The target is a chromosome replication initiator protein from Phytoplasma, or possibly one domain of it. Its binding site is largely helical, combining hydrophobic and charged side chains with a short loop near the N-terminus.

Target sequence: MLKTLYEENFLDIEKLLLQEYKNINLDLQELMILLFLFQSYKNKTFSSLNLAKKTNLSKNDVEAILERLIKKNFFSLSQEKKNNIIFEIFNLDNTFSKLEEFFLTKEKKNQEKQKNHQIIETIENLEKLKGQFLISYELEMVKSWYLEKKFSHEEIIQTIDNAHSNHKKSLHYIERMLNYENHIKIEHDEKTEQILHEIFKKMK

Starting 74-residue minibinder: MSRRAFRALNSTELQMIVRLLEQAIDSIIASGGPGDRERRRAYAKLLREFLEYSQEIGDPSATRRIRRLLRRLS

The two are predicted to dock like this:
């Protein structure tokens, strides 16, 4: 995912690493070596001696840093045979995977935080419309619209606005309208789409 | 263009990619320089593919964010 975008020149991975290295368990020396490896990305080869010259570190220090990157699963080595000469080829796929995992986790947290803000805003909006606080049952009903029934925020707000325009303030009325408008909706996730795709393949 | 490079993305993966592209676009707009028009066209072409995909999976939040980015690039 990020590897493809990087190879197509849509992402500055070096900038992302510089910004987030502490959050993905890299120290500054490890980051520096990793950035030099990205500068040689197309060639996929390295020299510990050359890295030592570029970083002004000893060869032994560079090799110790590379070993830590392997143990932390950012960097891997393989061998390629060419004209009876064995070359060490480096692979940075694990670095892309680490960044993907970090940014996916961050996006999930952003979506959860946004959903929580939306629930709070909707509760406050309903309390303003009713002129009184929502009771415990009503609070759980609003939460269930987002968390259990997974109505979109846009659908919830639109249904509240429609109900208010018709002088209906009951949360039961709003929930009934949400259920009616969405009873035929199919919720998709990654697993569901994969299953449906496989089913359609078998049928045709 | 082949869609095989992107494989099936869920809504969370799509939103993550769009946020990272937004960060890259912010950088291009802030720097301004030679080839800026060509880079803007490349990002716009990619975002139009993601826009179509966001509509297919029914992700209105991603659709809105992608449309905002396209307006910033135009």
């Amino acid at each position: 995912m990020l590897k493809t975008l990087y190879e197509e020149n849509f992402l500055d991975i070096e900038k992302l690493l510089l910004q987030e290295y502490k959050n993905i368990n890299l120290d500054l020396q490890e980051l520096m070596i990793l950035l030099f490896l990205f500068q040689s990305y197309k060639n996929k080869t390295f020299s510990s001696l050359n890295l030592a010259k570029k970083t002004n570190l000893s060869k032994n220090d560079v090799e110790a840093i590379l070993e830590r990157l392997i143990k932390k699963n950012f960097f891997s080595l393989s061998q390629e045979k060419k004209n009876n000469i064995i070359f060490e080829i480096f692979n940075l796929d694990n670095t892309f995977s680490k960044l993907e995992e970090f940014f996916l986790t961050k996006e999930k947290k952003n979506q959860e935080k946004q959903k929580n803000h939306q629930i709070i805003e909707t509760i406050e909006n309903l309390e303003k419309l009713k002129g009184q606080f929502l009771i415990s049952y009503e609070l759980e009903m609003v939460k269930s619209w987002y968390l259990e029934k997974k109505f979109s925020h846009e659908e919830i707000i639109q249904t509240i606005d429609n109900a208010h325009s018709n002088h209906k303030k009951s949360l039961h009325y709003i929930e009934r309208m949400l259920n009616y408008e969405n009873h035929i909706k199919i919720e998709h996730d990654e697993k569901t789409e994969q299953i449906l795709h496989e089913i359609f393949k078998k049928m045709k | 263009m082949s869609r095989r490079a992107f494989r099936a993305l869920n809504s969370t993966e799509l939103q993550m990619i769009v946020r990272l592209l937004e960060q890259a676009i912010d950088s291009i707009i802030a720097s301004g320089g030679p080839g800026d028009r060509e880079r803007r066209r490349a990002y716009a072409k990619l975002l139009r593919e993601f826009l179509e995909y966001s509509q297919e999976i029914g992700d209105p939040s991603a659709t809105r964010r992608i449309r905002r980015l396209l307006r910033r690039l135009s």

All structures and binding effects described here were predicted by a model, not measured in a laboratory. Each round edited the template, meaning the best binder up to that point.

## Round 1: Y43F

Y43F, in helix 2, left predicted binding essentially unchanged. Phenylalanine preserved the packing against the target's Phe10 but lacked the hydroxyl for a hydrogen bond to its backbone, suggesting that this bond was dispensable. The template kept Tyr43.

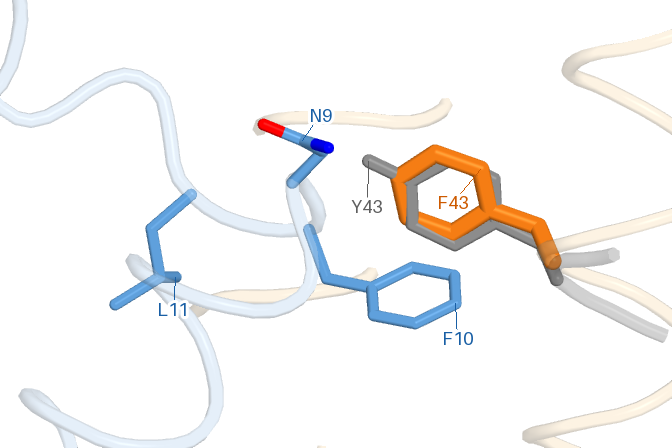
Y43F near the target's Asn9, Phe10 and Leu11, with the old side chain gray, the new one orange and target residues blue. In every panel, a dashed line is a polar contact in that particular model; the discussion ignores those that don't recur across predictions.

## Round 2: L20A

With L20A in helix 1, the modelled interaction got stronger. Leucine had rested against the target's Leu2, Leu16 and Phe103, whereas alanine only grazed Leu2 and Leu11. The smaller residue may have let the helix settle differently: binder Met16 gained the target's Leu2 and Glu100, and Ile17 reached its Leu196, although some packing against its Glu107 disappeared. This variant became the template.

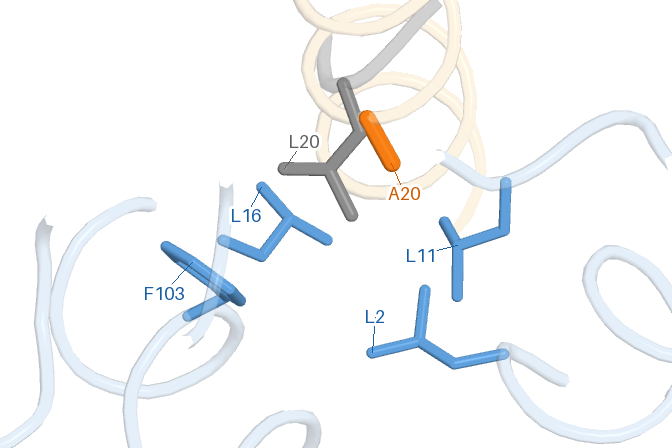
L20A beside the target's Leu2, Leu11, Leu16 and Phe103.

## Round 3: S11K/A24T/Y43E/E49L

S11K/A24T/Y43E/E49L made predicted binding much weaker. The binder shifted, and Lys11 traded serine's hydrogen bond to the target's Gln111 for a position near its like-charged Lys185. Glu43 lost the bond to the target's Phe10 backbone, and Leu49 lost a salt bridge to its Lys202. Thr24 added contacts, but the combination was discarded, with no single edit identifiable as the cause.

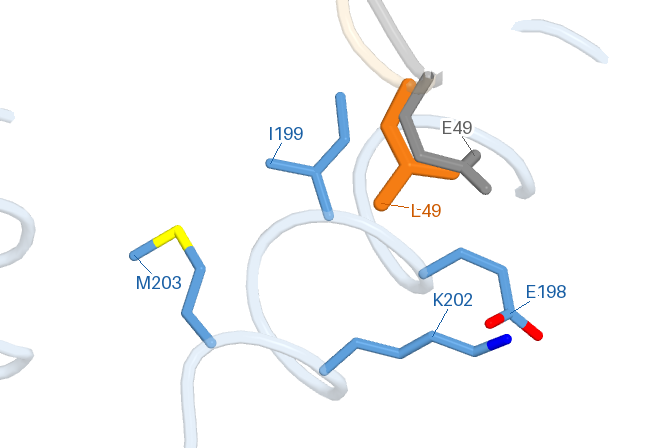
E49L among the target's Glu198, Ile199, Lys202 and Met203.

## Round 4: A5L/L9M/Q15K/E49M

Predicted binding was far weaker after A5L/L9M/Q15K/E49M. The model could not place this binder reliably, so its new contacts were unknown. In the template, Leu9 had touched the target's Thr192 and Ile195, Gln15 its Glu107, and Glu49 its Ile199 and Lys202. Disturbing any of these might have mattered.

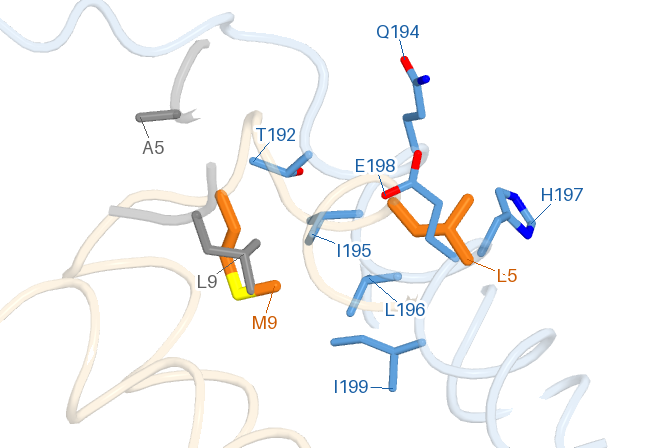
L9M and A5L, laid onto the template's pose, near the target's Thr192, Ile195 and Leu196.

## Round 5: F6H/L9A/L21E/F50K

F6H/L9A/L21E/F50K greatly weakened the modelled interaction, leaving the binder's position uncertain. Binder Leu21 had lain against the target's Phe10, and Phe50 against its Leu196 and Ile199. Introducing charges at these hydrophobic contacts was plausibly costly, as was shortening Leu9, but the effects could not be separated.

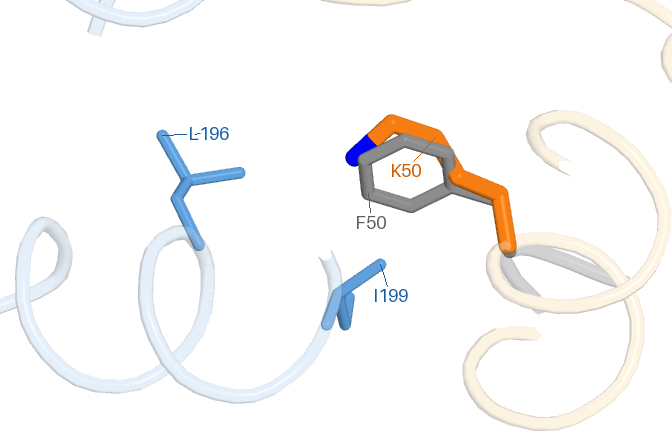
F50K, laid onto the template's pose, beside the target's Leu196 and Ile199.

## Round 6: A42R

The single helix 2 edit A42R produced much weaker predicted binding. Alanine had fitted against the target's Phe10. Arginine instead touched its Met203 and hydrogen bonded to its Lys202 backbone, and the binder moved. The long, charged side chain probably could not occupy alanine's space.

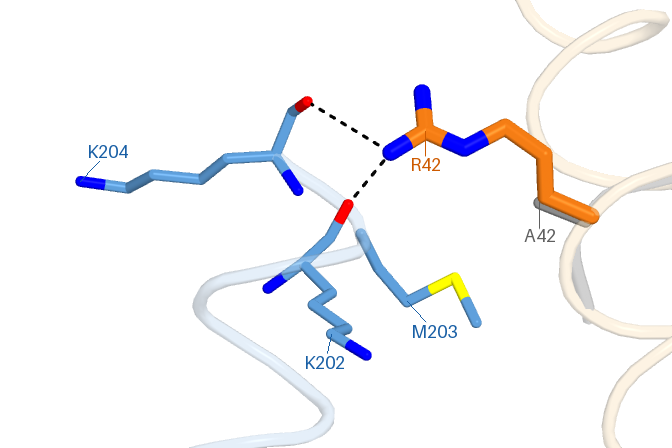
A42R near the target's Lys202, Met203 and Lys204, with the old binder laid onto the new pose.

## Round 7: M16I

The modelled interaction got much weaker with M16I in helix 1. Methionine had spanned the target's Met1, Leu2, Glu100, Phe103 and Leu104; isoleucine no longer reached Leu2 or Glu100. Binder Arg19 also approached the target's like-charged Lys106. Both methionine and isoleucine are hydrophobic, so methionine's length and flexibility likely made the difference.

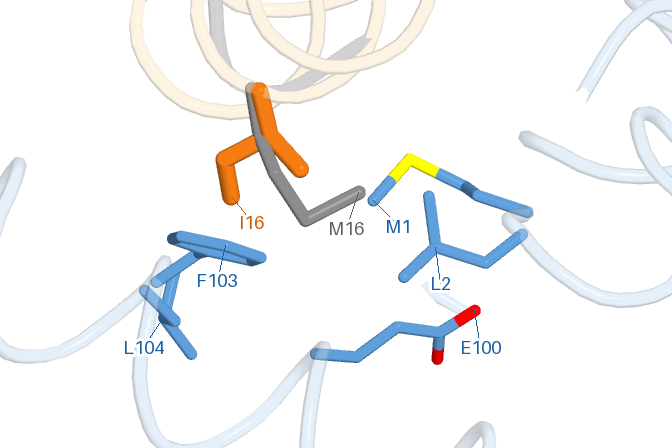
M16I among the target's Met1, Leu2, Glu100, Phe103 and Leu104.

## Round 8: Q15N

Q15N made no appreciable difference to predicted binding. The shorter amide in helix 1 still met the target's Glu107, although binder Met16 lost contact with the target's Glu100. Either amide apparently served here, and the template stayed as it was.

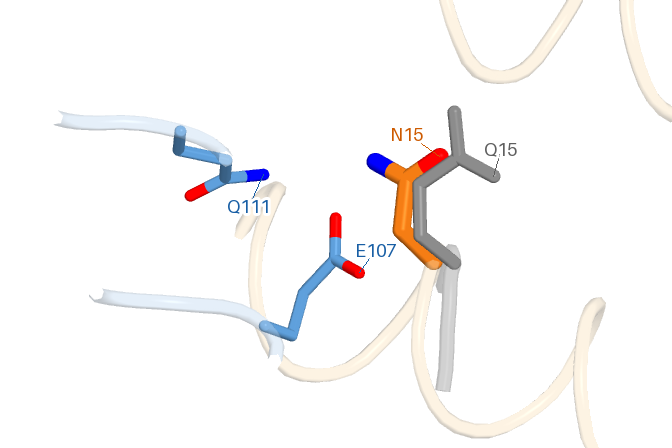
Q15N beside the target's Glu107 and Gln111.

## Round 9: E13D

After E13D in helix 1, predicted binding was far weaker. Glutamate had leaned against the target's Met1, but no dependable complex emerged with aspartate. The charge was unchanged, pointing perhaps to shorter reach or aspartate's lower helix propensity. The contacts alone did not explain so large an effect.

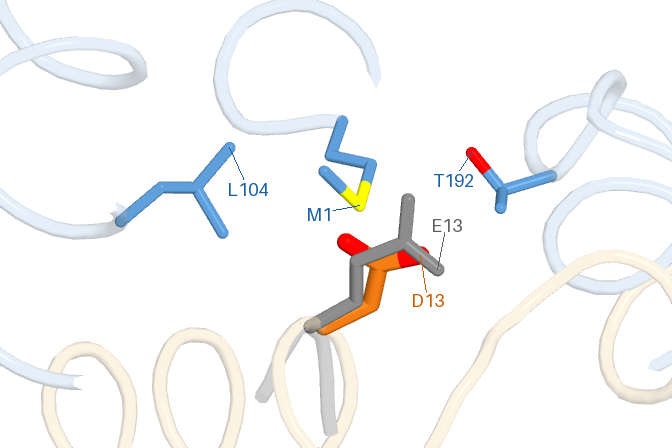
E13D, laid onto the template's pose, near the target's Met1, Leu104 and Thr192.

## Round 10: E49R

E49R weakened the modelled interaction. Arginine in helix 2 still touched the target's Ile199 and Lys202, but glutamate's salt bridge to Lys202 was gone. A positive side chain was presumably a poorer neighbor for that lysine.

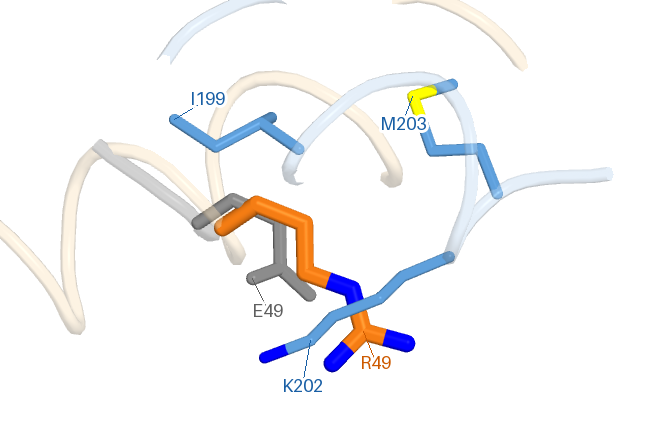
E49R near the target's Ile199, Lys202 and Met203.

## Round 11: S11A

Predicted binding was weaker with S11A in helix 1. Serine had hydrogen bonded to the target's Gln111, which alanine merely brushed, and binder Leu9 lost contact with the target's Ile195. The hydroxyl may have helped to position this end of the helix.

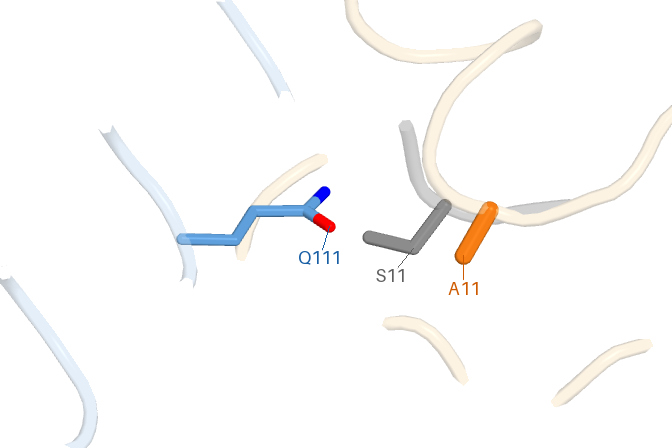
S11A beside the target's Gln111.

## Round 12: R7Y/E13A/M16Y/Y43E

R7Y/E13A/M16Y/Y43E left the modelled interaction much weaker, without a trustworthy binding position. The edits replaced binder residues that had met the target's Gln194 (Arg7), Met1 (Glu13), the patch around Phe103 (Met16) and Phe10 (Tyr43). Positions 13 and 16 had already proved sensitive, making them likely but unconfirmed contributors.

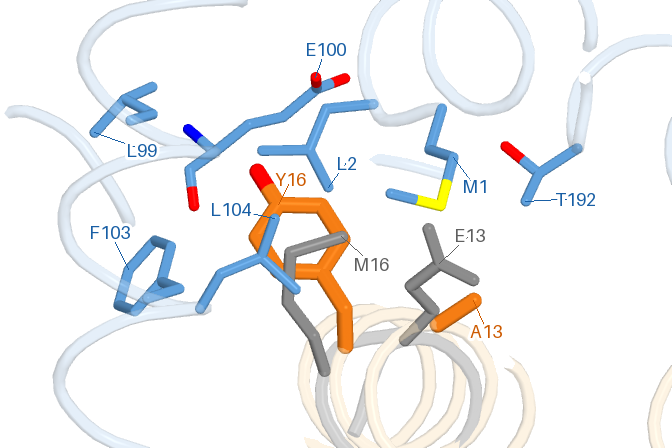
M16Y and E13A, laid onto the template's pose, near the target's Met1, Leu2, Phe103 and Leu104.

## Round 13: A5F/T12V/Q15N/D36L

A5F/T12V/Q15N/D36L gave stronger predicted binding. Val12 retained threonine's packing against the target's Leu104, Glu107 and Lys108 while giving up a hydrogen bond to its Gln111. Asn15 still met the target's Glu107, and neither Phe5 nor Leu36 made lasting contact. Elsewhere, binder Ala24 pressed against the target's Leu11, and Glu49 lost its salt bridge.

A fully nonpolar residue at position 12 might have suited the leucine and the aliphatic stems of its charged neighbors. However, only Q15N had been tested alone, with little effect, so credit could not be assigned. All four edits entered the template.

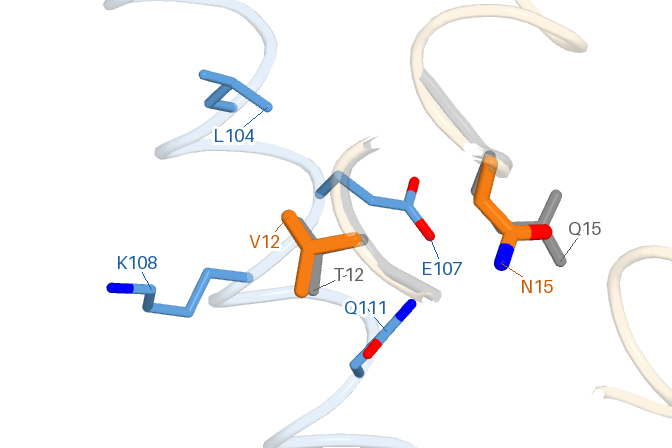
T12V and Q15N near the target's Leu104, Glu107, Lys108 and Gln111.

## Round 14: F6W/S11I/M16Y/S27T

With F6W/S11I/M16Y/S27T, predicted binding was much weaker and the binder's placement unresolved. Ser11 had hydrogen bonded to the target's Gln111, which isoleucine's side chain cannot do, and Ser27 to its Asp12. A rigid tyrosine may also have fitted poorly in place of Met16, though M16Y was never tested alone.

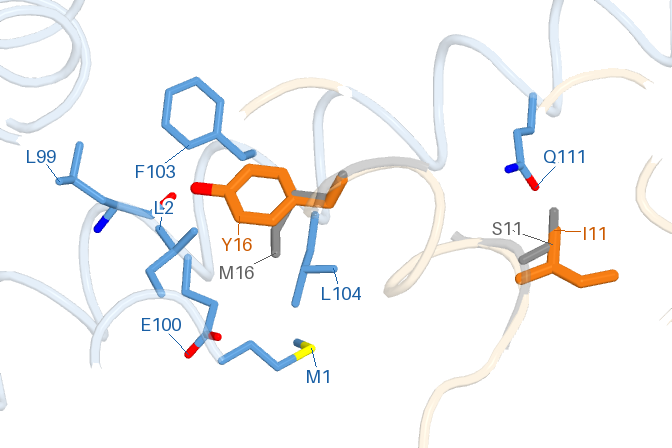
M16Y and S11I, laid onto the template's pose, near the target's Met1, Phe103, Leu104 and Gln111.

## Round 15: F5I/R7G/A24S/F50L

The modelled interaction got weaker with F5I/R7G/A24S/F50L. Ser24 exchanged alanine's packing against the target's Leu11 for hydrogen bonds to the backbone of its Phe10 and Asp12. Gly7 bonded through its backbone to the target's Glu190, while Ile5 and Leu50 made only glancing contacts. Binder Glu49 regained its salt bridge, but Gln23 lost its bonds to the target's Lys15. The new polar contacts apparently did not repay the losses, and the template was retained.

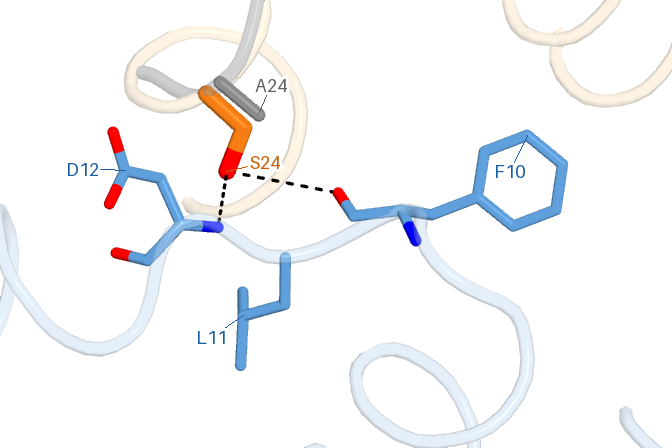
A24S beside the target's Phe10, Leu11 and Asp12.

## Round 16: E13L/L46F/S61A/R65Q

E13L/L46F/S61A/R65Q sharply weakened predicted binding, and no credible arrangement was found. Binder Glu13 had contacted the target's Met1 and Leu104, and Leu46 its Phe10 and Met203. Ser61 and Arg65 in helix 3 had hardly met the target, so the first two edits were the likelier causes.

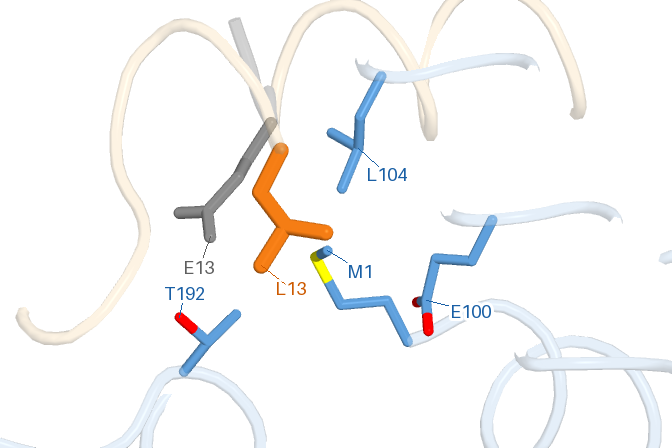
E13L, laid onto the template's pose, near the target's Met1, Glu100, Leu104 and Thr192.

## What the target favors

The best design came from round 13 and carried A5F/T12V/Q15N/L20A/D36L. Its interface was confidently modelled, and its predicted binding was stronger than that of the starting design.

Final sequence: MSRRFFRALNSVELNMIVRALEQAIDSIIASGGPGLRERRRAYAKLLREFLEYSQEIGDPSATRRIRRLLRRLS

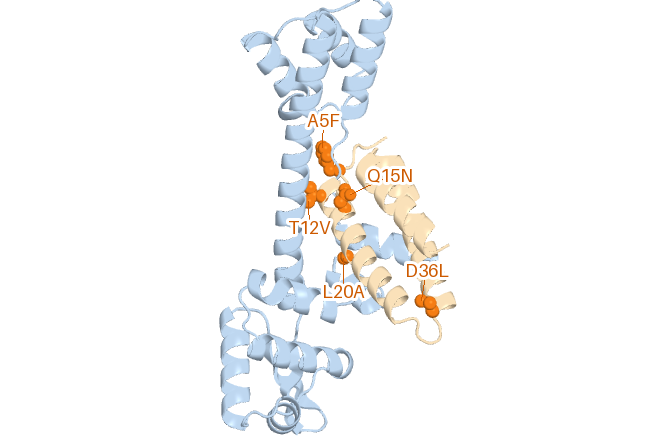
The final complex, with the target pale blue, the binder pale orange and side chains that differ from the start as orange spheres.

The predictions favored an interface carried by helices 1 and 2. In helix 1, they preferred flexible Met16 against the target's Met1, Leu2, Phe103 and Leu104, with small Ala20 nearby, full-length Glu13 beside the target's Met1, and the Ser11 hydroxyl for its Gln111. Valine was accommodated at binder position 12, and either amide at 15. In helix 2, they favored small Ala42 and an aromatic residue at 43 against the target's Phe10, which binder Leu21 and Leu46 also touched. Glutamate was preferred to arginine at binder position 49, although its salt bridge was not essential.

The predictions argued against isoleucine at 16, aspartate at 13, alanine at 11 and arginine at 42 or 49. Less certainly, because those edits came in groups, they also discouraged charges at the binder's hydrophobic positions 21, 43 and 50.